Side-chain substitutions in a minibinder against an oyster C1q domain-containing protein

The site considered here, on a C1q domain-containing protein from oysters (Ostreidae), poses a problem of mixed chemistry. Its strands and loops place small nonpolar side chains among polar and acidic ones, so a binder has to cover hydrophobic surface while compensating polar groups for the water they lose.

The target sequence, which may be one domain of the protein, is: MVNKRLLQTSPTNINQIVAFHALMSSNTPDITAEHTLRFDMVKTNIGNGYHPATGVFIVPVTGVYVFTWTIREDVHNYHTTQLMKNTEAVDVVHLSPNGRIGEVTGIAVFMANEGDDVFVETYTQFNAGYISSYPAGRSSFSGWKLA

The starting design, a helical minibinder of 94 residues, is: GFPFDMSRSDYTPKQITRAAFDFLDYLQRKVEAARREARRRGEDPDRAEVELTDRDIAIKRYFLRNLGPYHRRKFLKIFKEILGPYLVQKELLQ

All structures and binding outcomes described here are computed, not measured. The variants form a ranked series, each making one substitution in the working design (the best design so far) and compared with it. Substituted residues always belong to the binder.

Variant 1. From what the model says, changing isoleucine 78 to histidine likely enhances binding greatly. This helix 3 position rests against target Thr54 with either side chain. Elsewhere, binder Leu24 now meets Thr54 and binder Lys74 forms a salt bridge with target Asp117, while binder Lys14 and His71 stop packing against target Gly115 and Asp117, respectively. The flat, polar imidazole may suit the partly polar threonine better and let the helices settle differently. His78 is carried forward.

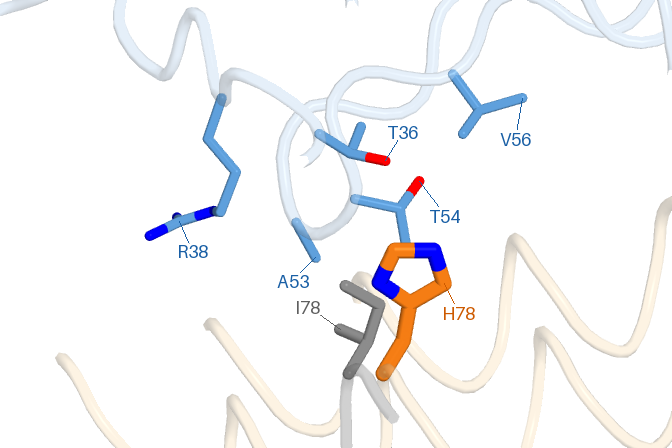
Isoleucine 78 to histidine, with the old side chain in gray, the new one in orange, and target Thr36, Arg38, Ala53, Thr54 and Val56 in blue. Each close-up shows one of several predicted models, with close polar atoms joined by dashes; some don't hold up in repeat predictions, and the text doesn't count them.

Variant 2. In the phenylalanine 21 to methionine variant, the predicted interaction with the target is greatly weakened. From helix 1, the phenyl ring spans target His51, Thr54, Val56 and Ile58, whereas methionine reaches only His51 and Ile58. Binder Tyr70 and Lys74 also lose their polar links to target Asp117, although binder Lys14 regains target Gly115. A thin, flexible chain probably covers this patch less well than a broad ring. Phe21 stays.

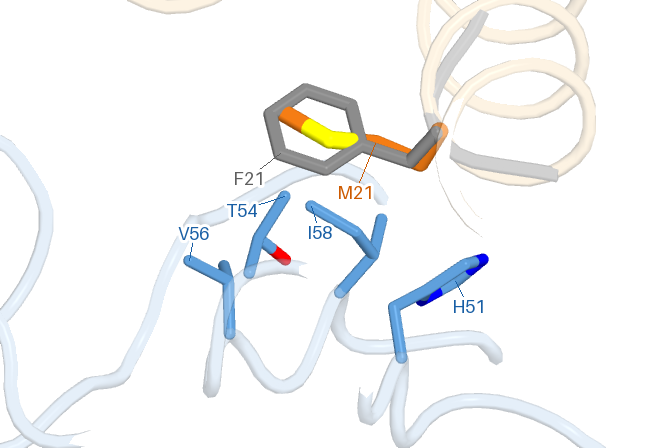
Phenylalanine 21 to methionine, with target His51, Thr54, Val56 and Ile58.

Variant 3. Tyrosine 70 to arginine is predicted to be about binding-neutral. The tyrosine, on helix 3, lies against target Thr87 and hydrogen bonds to target Asp117. Arginine keeps the Thr87 contact, adds packing and a hydrogen bond to target Asn86, and forms a salt bridge with Asp117. Binder Lys74 loses its own bridge to that aspartate, so one ion pair may simply replace another. The working design is unchanged.

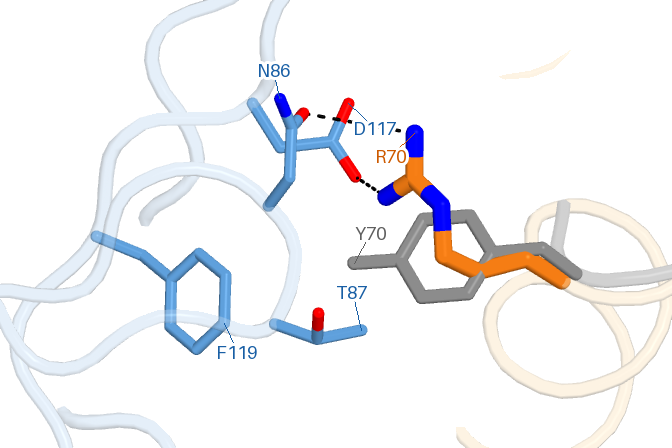
Tyrosine 70 to arginine, with target Asn86, Thr87, Asp117 and Phe119.

Variant 4. The modeled complex suggests that phenylalanine 21 to asparagine, versus the working design, loosens binding greatly. The variant cannot be placed reliably on the target, so its contacts are unknown. A short polar amide is presumably a poor replacement for a ring that covers the hydrocarbon side chains of target Val56 and Ile58. The substitution is set aside.

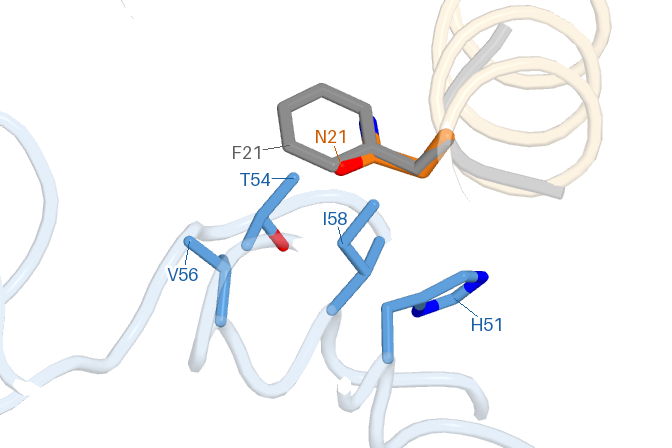
Phenylalanine 21 to asparagine, with target His51, Thr54, Val56 and Ile58.

Variant 5. According to the model, histidine 78 to aspartate likely diminishes binding by a large margin. Histidine leans on target Thr54, but with aspartate no trustworthy arrangement of the complex emerges. One plausible reason is that a short carboxylate offers little packing surface and is costly to remove from water. His78 stays.

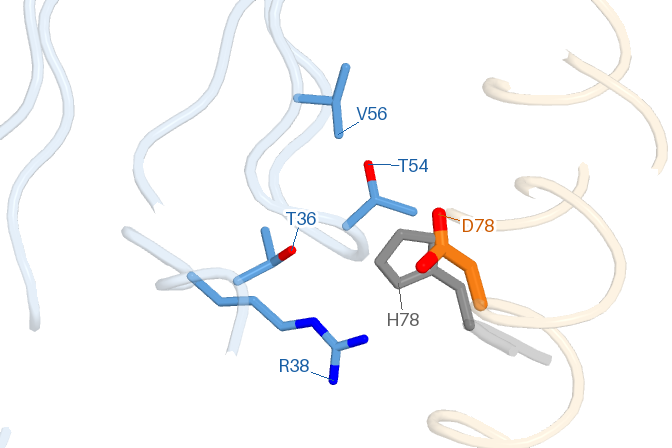
Histidine 78 to aspartate, with target Thr36, Arg38, Thr54 and Val56.

Variant 6. In the aspartate 25 to asparagine variant, the computed interaction is much weaker. Asp25, on helix 1, touches target His51 and Pro52 and hydrogen bonds to the backbone of target Ala53. Asparagine keeps all of this except the Pro52 contact, a difference that hardly explains so large an effect. Since the two side chains are nearly the same size, the negative charge may matter, perhaps because a carboxylate is the stronger hydrogen bond acceptor. Asp25 is retained.

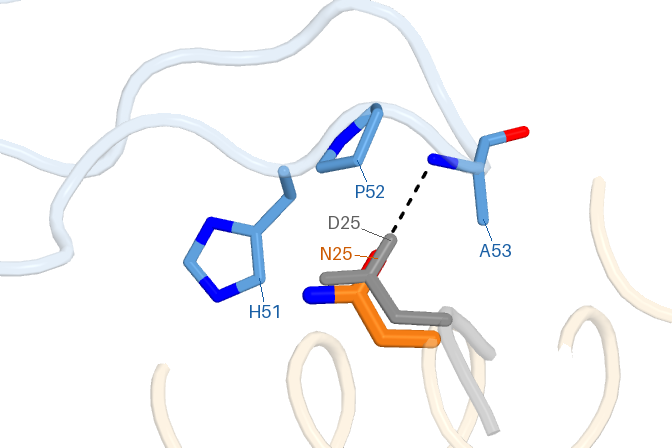
Aspartate 25 to asparagine, with target His51, Pro52 and Ala53.

Variant 7. Lysine 60 to tyrosine is essentially binding-neutral in the model. The position lies on helix 2, and neither side chain makes a lasting contact with the target. This probably explains why exchanging a charged chain for an aromatic ring matters so little. The working design keeps Lys60.

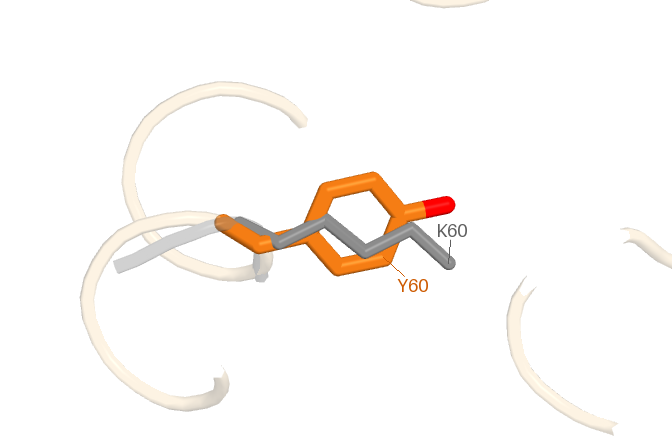
Lysine 60 to tyrosine, with no target residue near enough to be drawn.

Variant 8. The modeled complex suggests that glutamine 28 to valine loosens binding sharply. Glutamine extends from helix 1 to target Arg38 and Ala53, while the shorter valine reaches only Ala53. Losing the arginine contact is a likely cause, and the low helix propensity of a beta-branched residue may add to it. Gln28 stays.

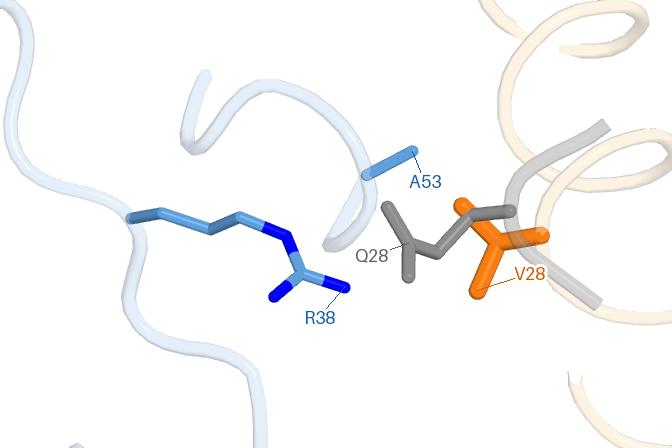
Glutamine 28 to valine, with target Arg38 and Ala53.

Variant 9. Lysine 14 to alanine, by the model's account, likely enhances binding. The lysine, on helix 1, lies against target Glu114 and hydrogen bonds to its backbone. Alanine keeps only the packing, but binder Thr17 now meets target Ile58 and binder Tyr70 settles against target Asp117. Removing a long, flexible side chain may allow a closer fit that is worth more than the hydrogen bond. Ala14 joins His78 in the working design.

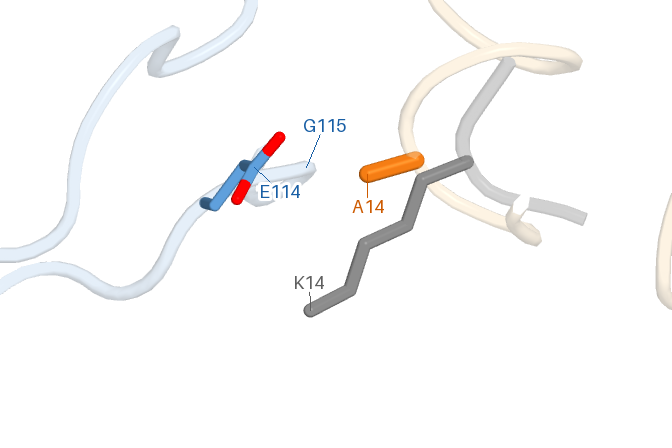
Lysine 14 to alanine, with target Glu114 and Gly115.

Variant 10. In the glutamine 28 to tyrosine variant, the predicted interaction is preserved. Tyrosine maintains the contacts with target Arg38 and Ala53 and adds a hydrogen bond to Arg38. The result fits the idea that reaching the arginine matters, although the extra bond brings no evident benefit. The substitution is not carried forward.

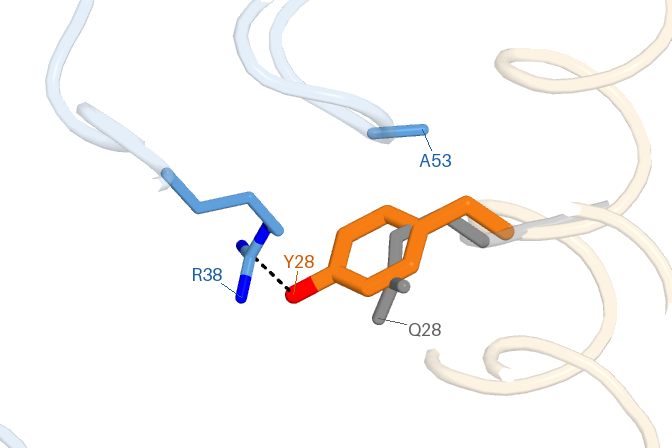
Glutamine 28 to tyrosine, with target Arg38 and Ala53.

Variant 11. Aspartate 25 to tyrosine is a large predicted loss for binding. In the working design, aspartate fits against target His51, Pro52 and Ala53 and hydrogen bonds to the Ala53 backbone. Tyrosine still touches Pro52 and Ala53 but gives up both His51 and the hydrogen bond. Taken with the asparagine variant, this suggests that the loop prefers a compact carboxylate. Asp25 stays.

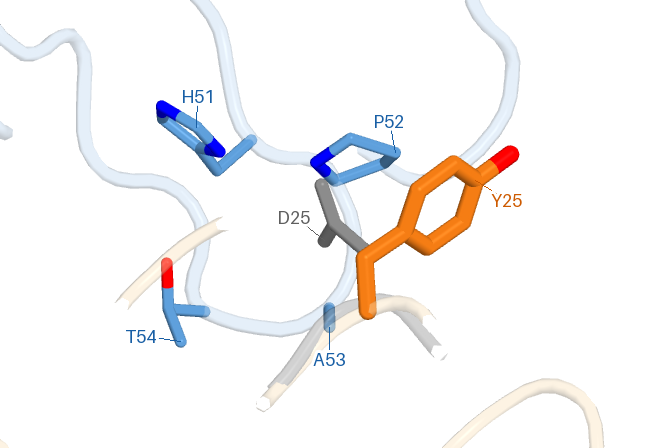
Aspartate 25 to tyrosine, with target His51, Pro52, Ala53 and Thr54.

Variant 12. The modeled complex suggests that phenylalanine 21 to methionine, now in the design carrying Ala14, loosens binding. The penalty is clear, though smaller than in variant 2, and this time methionine reaches all of the ring's target partners: His51, Thr54, Val56 and Ile58. However, target Asp117 loses its packing with binder Tyr70 and its salt bridge with binder Lys74. The rigid ring may therefore help seat the whole binder, including helix 3. Phe21 is retained.

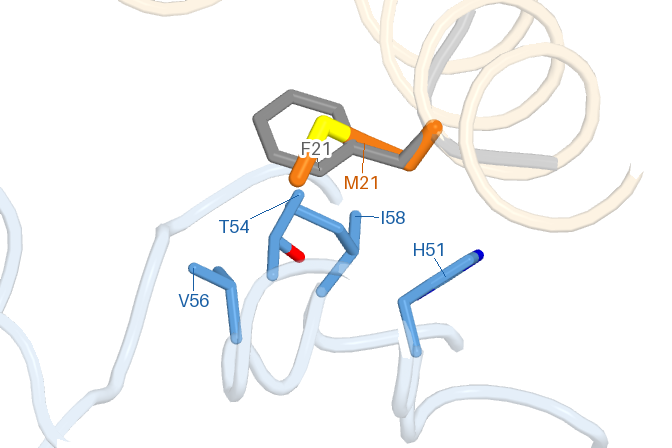
Phenylalanine 21 to methionine, with target His51, Thr54, Val56 and Ile58.

Variant 13. From what the model says, glutamine 28 to glutamate likely has little or no effect on binding. Glutamate remains against target Ala53 and turns the contact with target Arg38 into a salt bridge. The attraction of a surface ion pair is often offset by the cost of desolvating its charges, which may be the case here. The working design keeps Gln28.

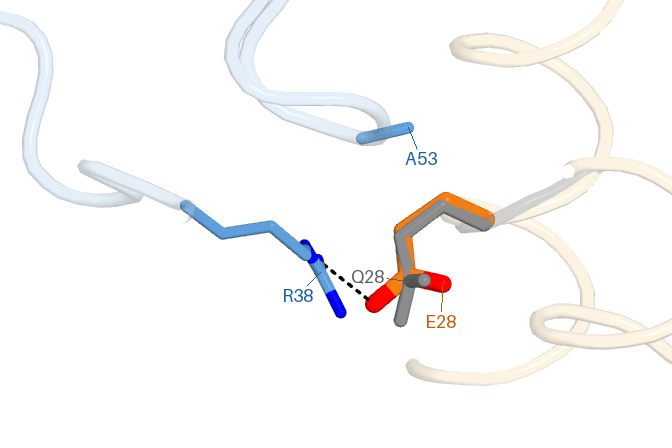
Glutamine 28 to glutamate, with target Arg38 and Ala53.

Variant 14. In the alanine 14 to valine variant, the modeled interaction is about as strong as before. Valine touches target Gly115 as well as Glu114, while binder Thr17 loses contact with target Ile58. The small gain and loss may cancel, and the position appears to accept either small nonpolar residue. Ala14 stays.

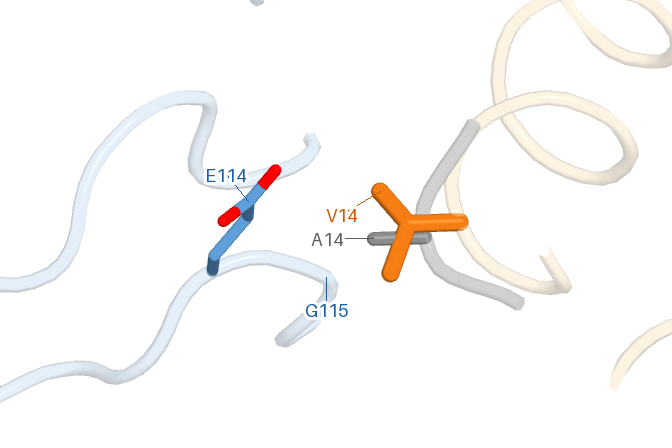
Alanine 14 to valine, with target Glu114 and Gly115.

Variant 15. Histidine 71 to methionine is a predicted gain for binding. The histidine, on helix 3, hydrogen bonds to target Asp117. Methionine lies against that residue instead, and binder Lys74 adds close packing to its existing salt bridge with it. Because binder Tyr70 and Lys74 already supply polar partners for the carboxylate, a flexible nonpolar neighbor that shelters them may be more useful than another hydrogen bond. Met71 is carried forward.

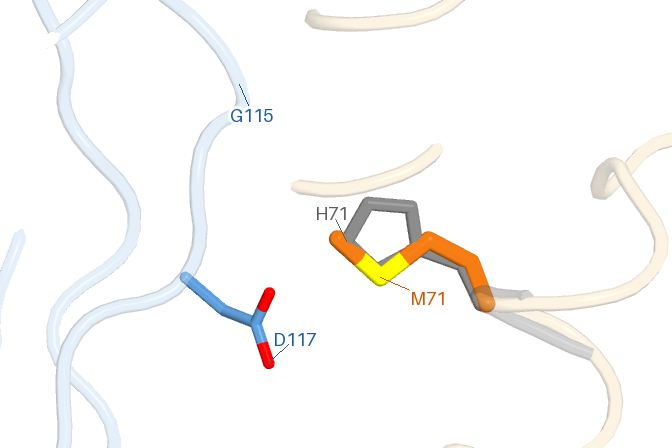
Histidine 71 to methionine, with target Gly115 and Asp117.

Variant 16. Modeling suggests that histidine 78 to aspartate, now alongside Ala14 and Met71, loosens binding greatly. As in variant 5, replacing the ring that rests on target Thr54 leaves no dependable bound structure to inspect. The gains elsewhere apparently cannot compensate for a short, charged side chain here. His78 is retained.

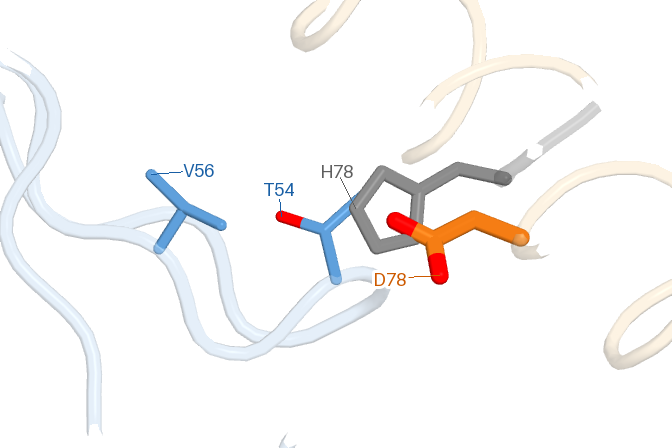
Histidine 78 to aspartate, with target Thr54 and Val56.

Variant 17. According to the model, tyrosine 70 to isoleucine likely leaves binding about the same. Tyrosine lies across target Asn86, Thr87 and Asp117, with hydrogen bonds to the Asn86 backbone and to Asp117, whereas isoleucine only grazes Thr87. Binder Lys74 takes up a hydrogen bond to the Asn86 backbone while losing its packing against Asp117, and binder Ile82 meets target Ala53. These adjustments may compensate, which suggests that a residue with many contacts can still be replaceable. Tyr70 stays.

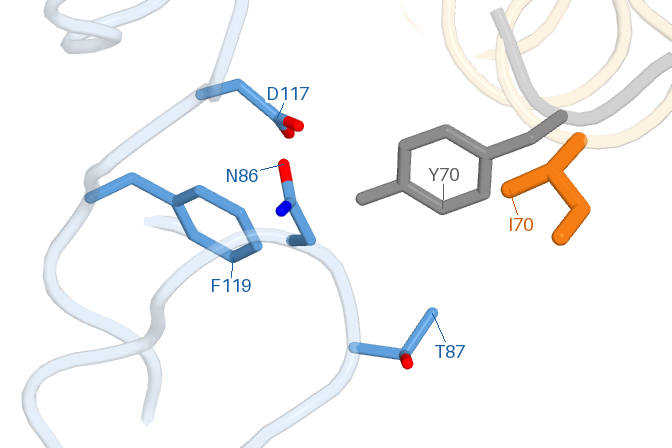
Tyrosine 70 to isoleucine, with target Asn86, Thr87, Asp117 and Phe119.

The best design of the series is variant 15, which combines isoleucine 78 to histidine, lysine 14 to alanine and histidine 71 to methionine. It is predicted to bind far better than the starting design, and its interface is modeled with confidence.

Its sequence is: GFPFDMSRSDYTPAQITRAAFDFLDYLQRKVEAARREARRRGEDPDRAEVELTDRDIAIKRYFLRNLGPYMRRKFLKHFKEILGPYLVQKELLQ

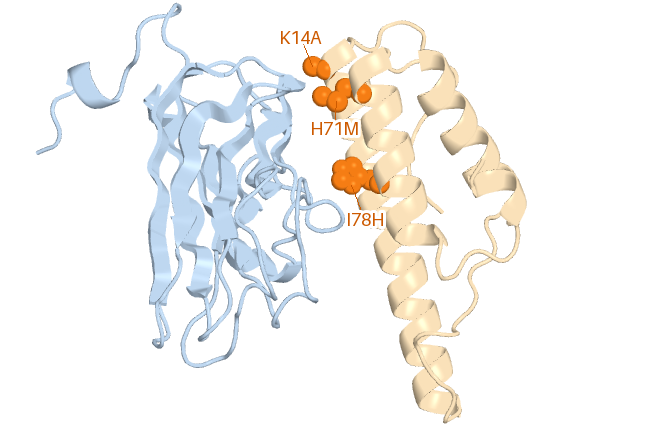
The whole final complex, with the target in pale blue, the binder in pale orange and the side chains that differ from the start as orange spheres.

The predictions favor a binder that uses helices 1 and 3 to cover the target from His51 to Ile58 and to surround target Asp117. Binder positions 21, 25 and 78 appear to carry much of the interface. Position 21 does best with a broad aromatic ring over target His51, Thr54, Val56 and Ile58, position 25 with aspartate at the backbone of target Ala53, and position 78 with histidine against target Thr54. Binder position 28 seems to need a side chain that reaches target Arg38, and glutamine, glutamate and tyrosine serve about equally. Binder Thr17, Arg18, Asp22, Leu24 and Lys74 also contact the target, but no substitution tests their importance.

Around target Asp117, the predictions favor methionine over histidine at binder position 71, beside the salt bridge from Lys74, while position 70 accepts tyrosine, arginine or isoleucine. Next to target Glu114, they favor a small nonpolar residue over lysine at binder position 14. The choices they disfavor most are methionine or asparagine at position 21, asparagine or tyrosine at 25, valine at 28, and aspartate or isoleucine at 78.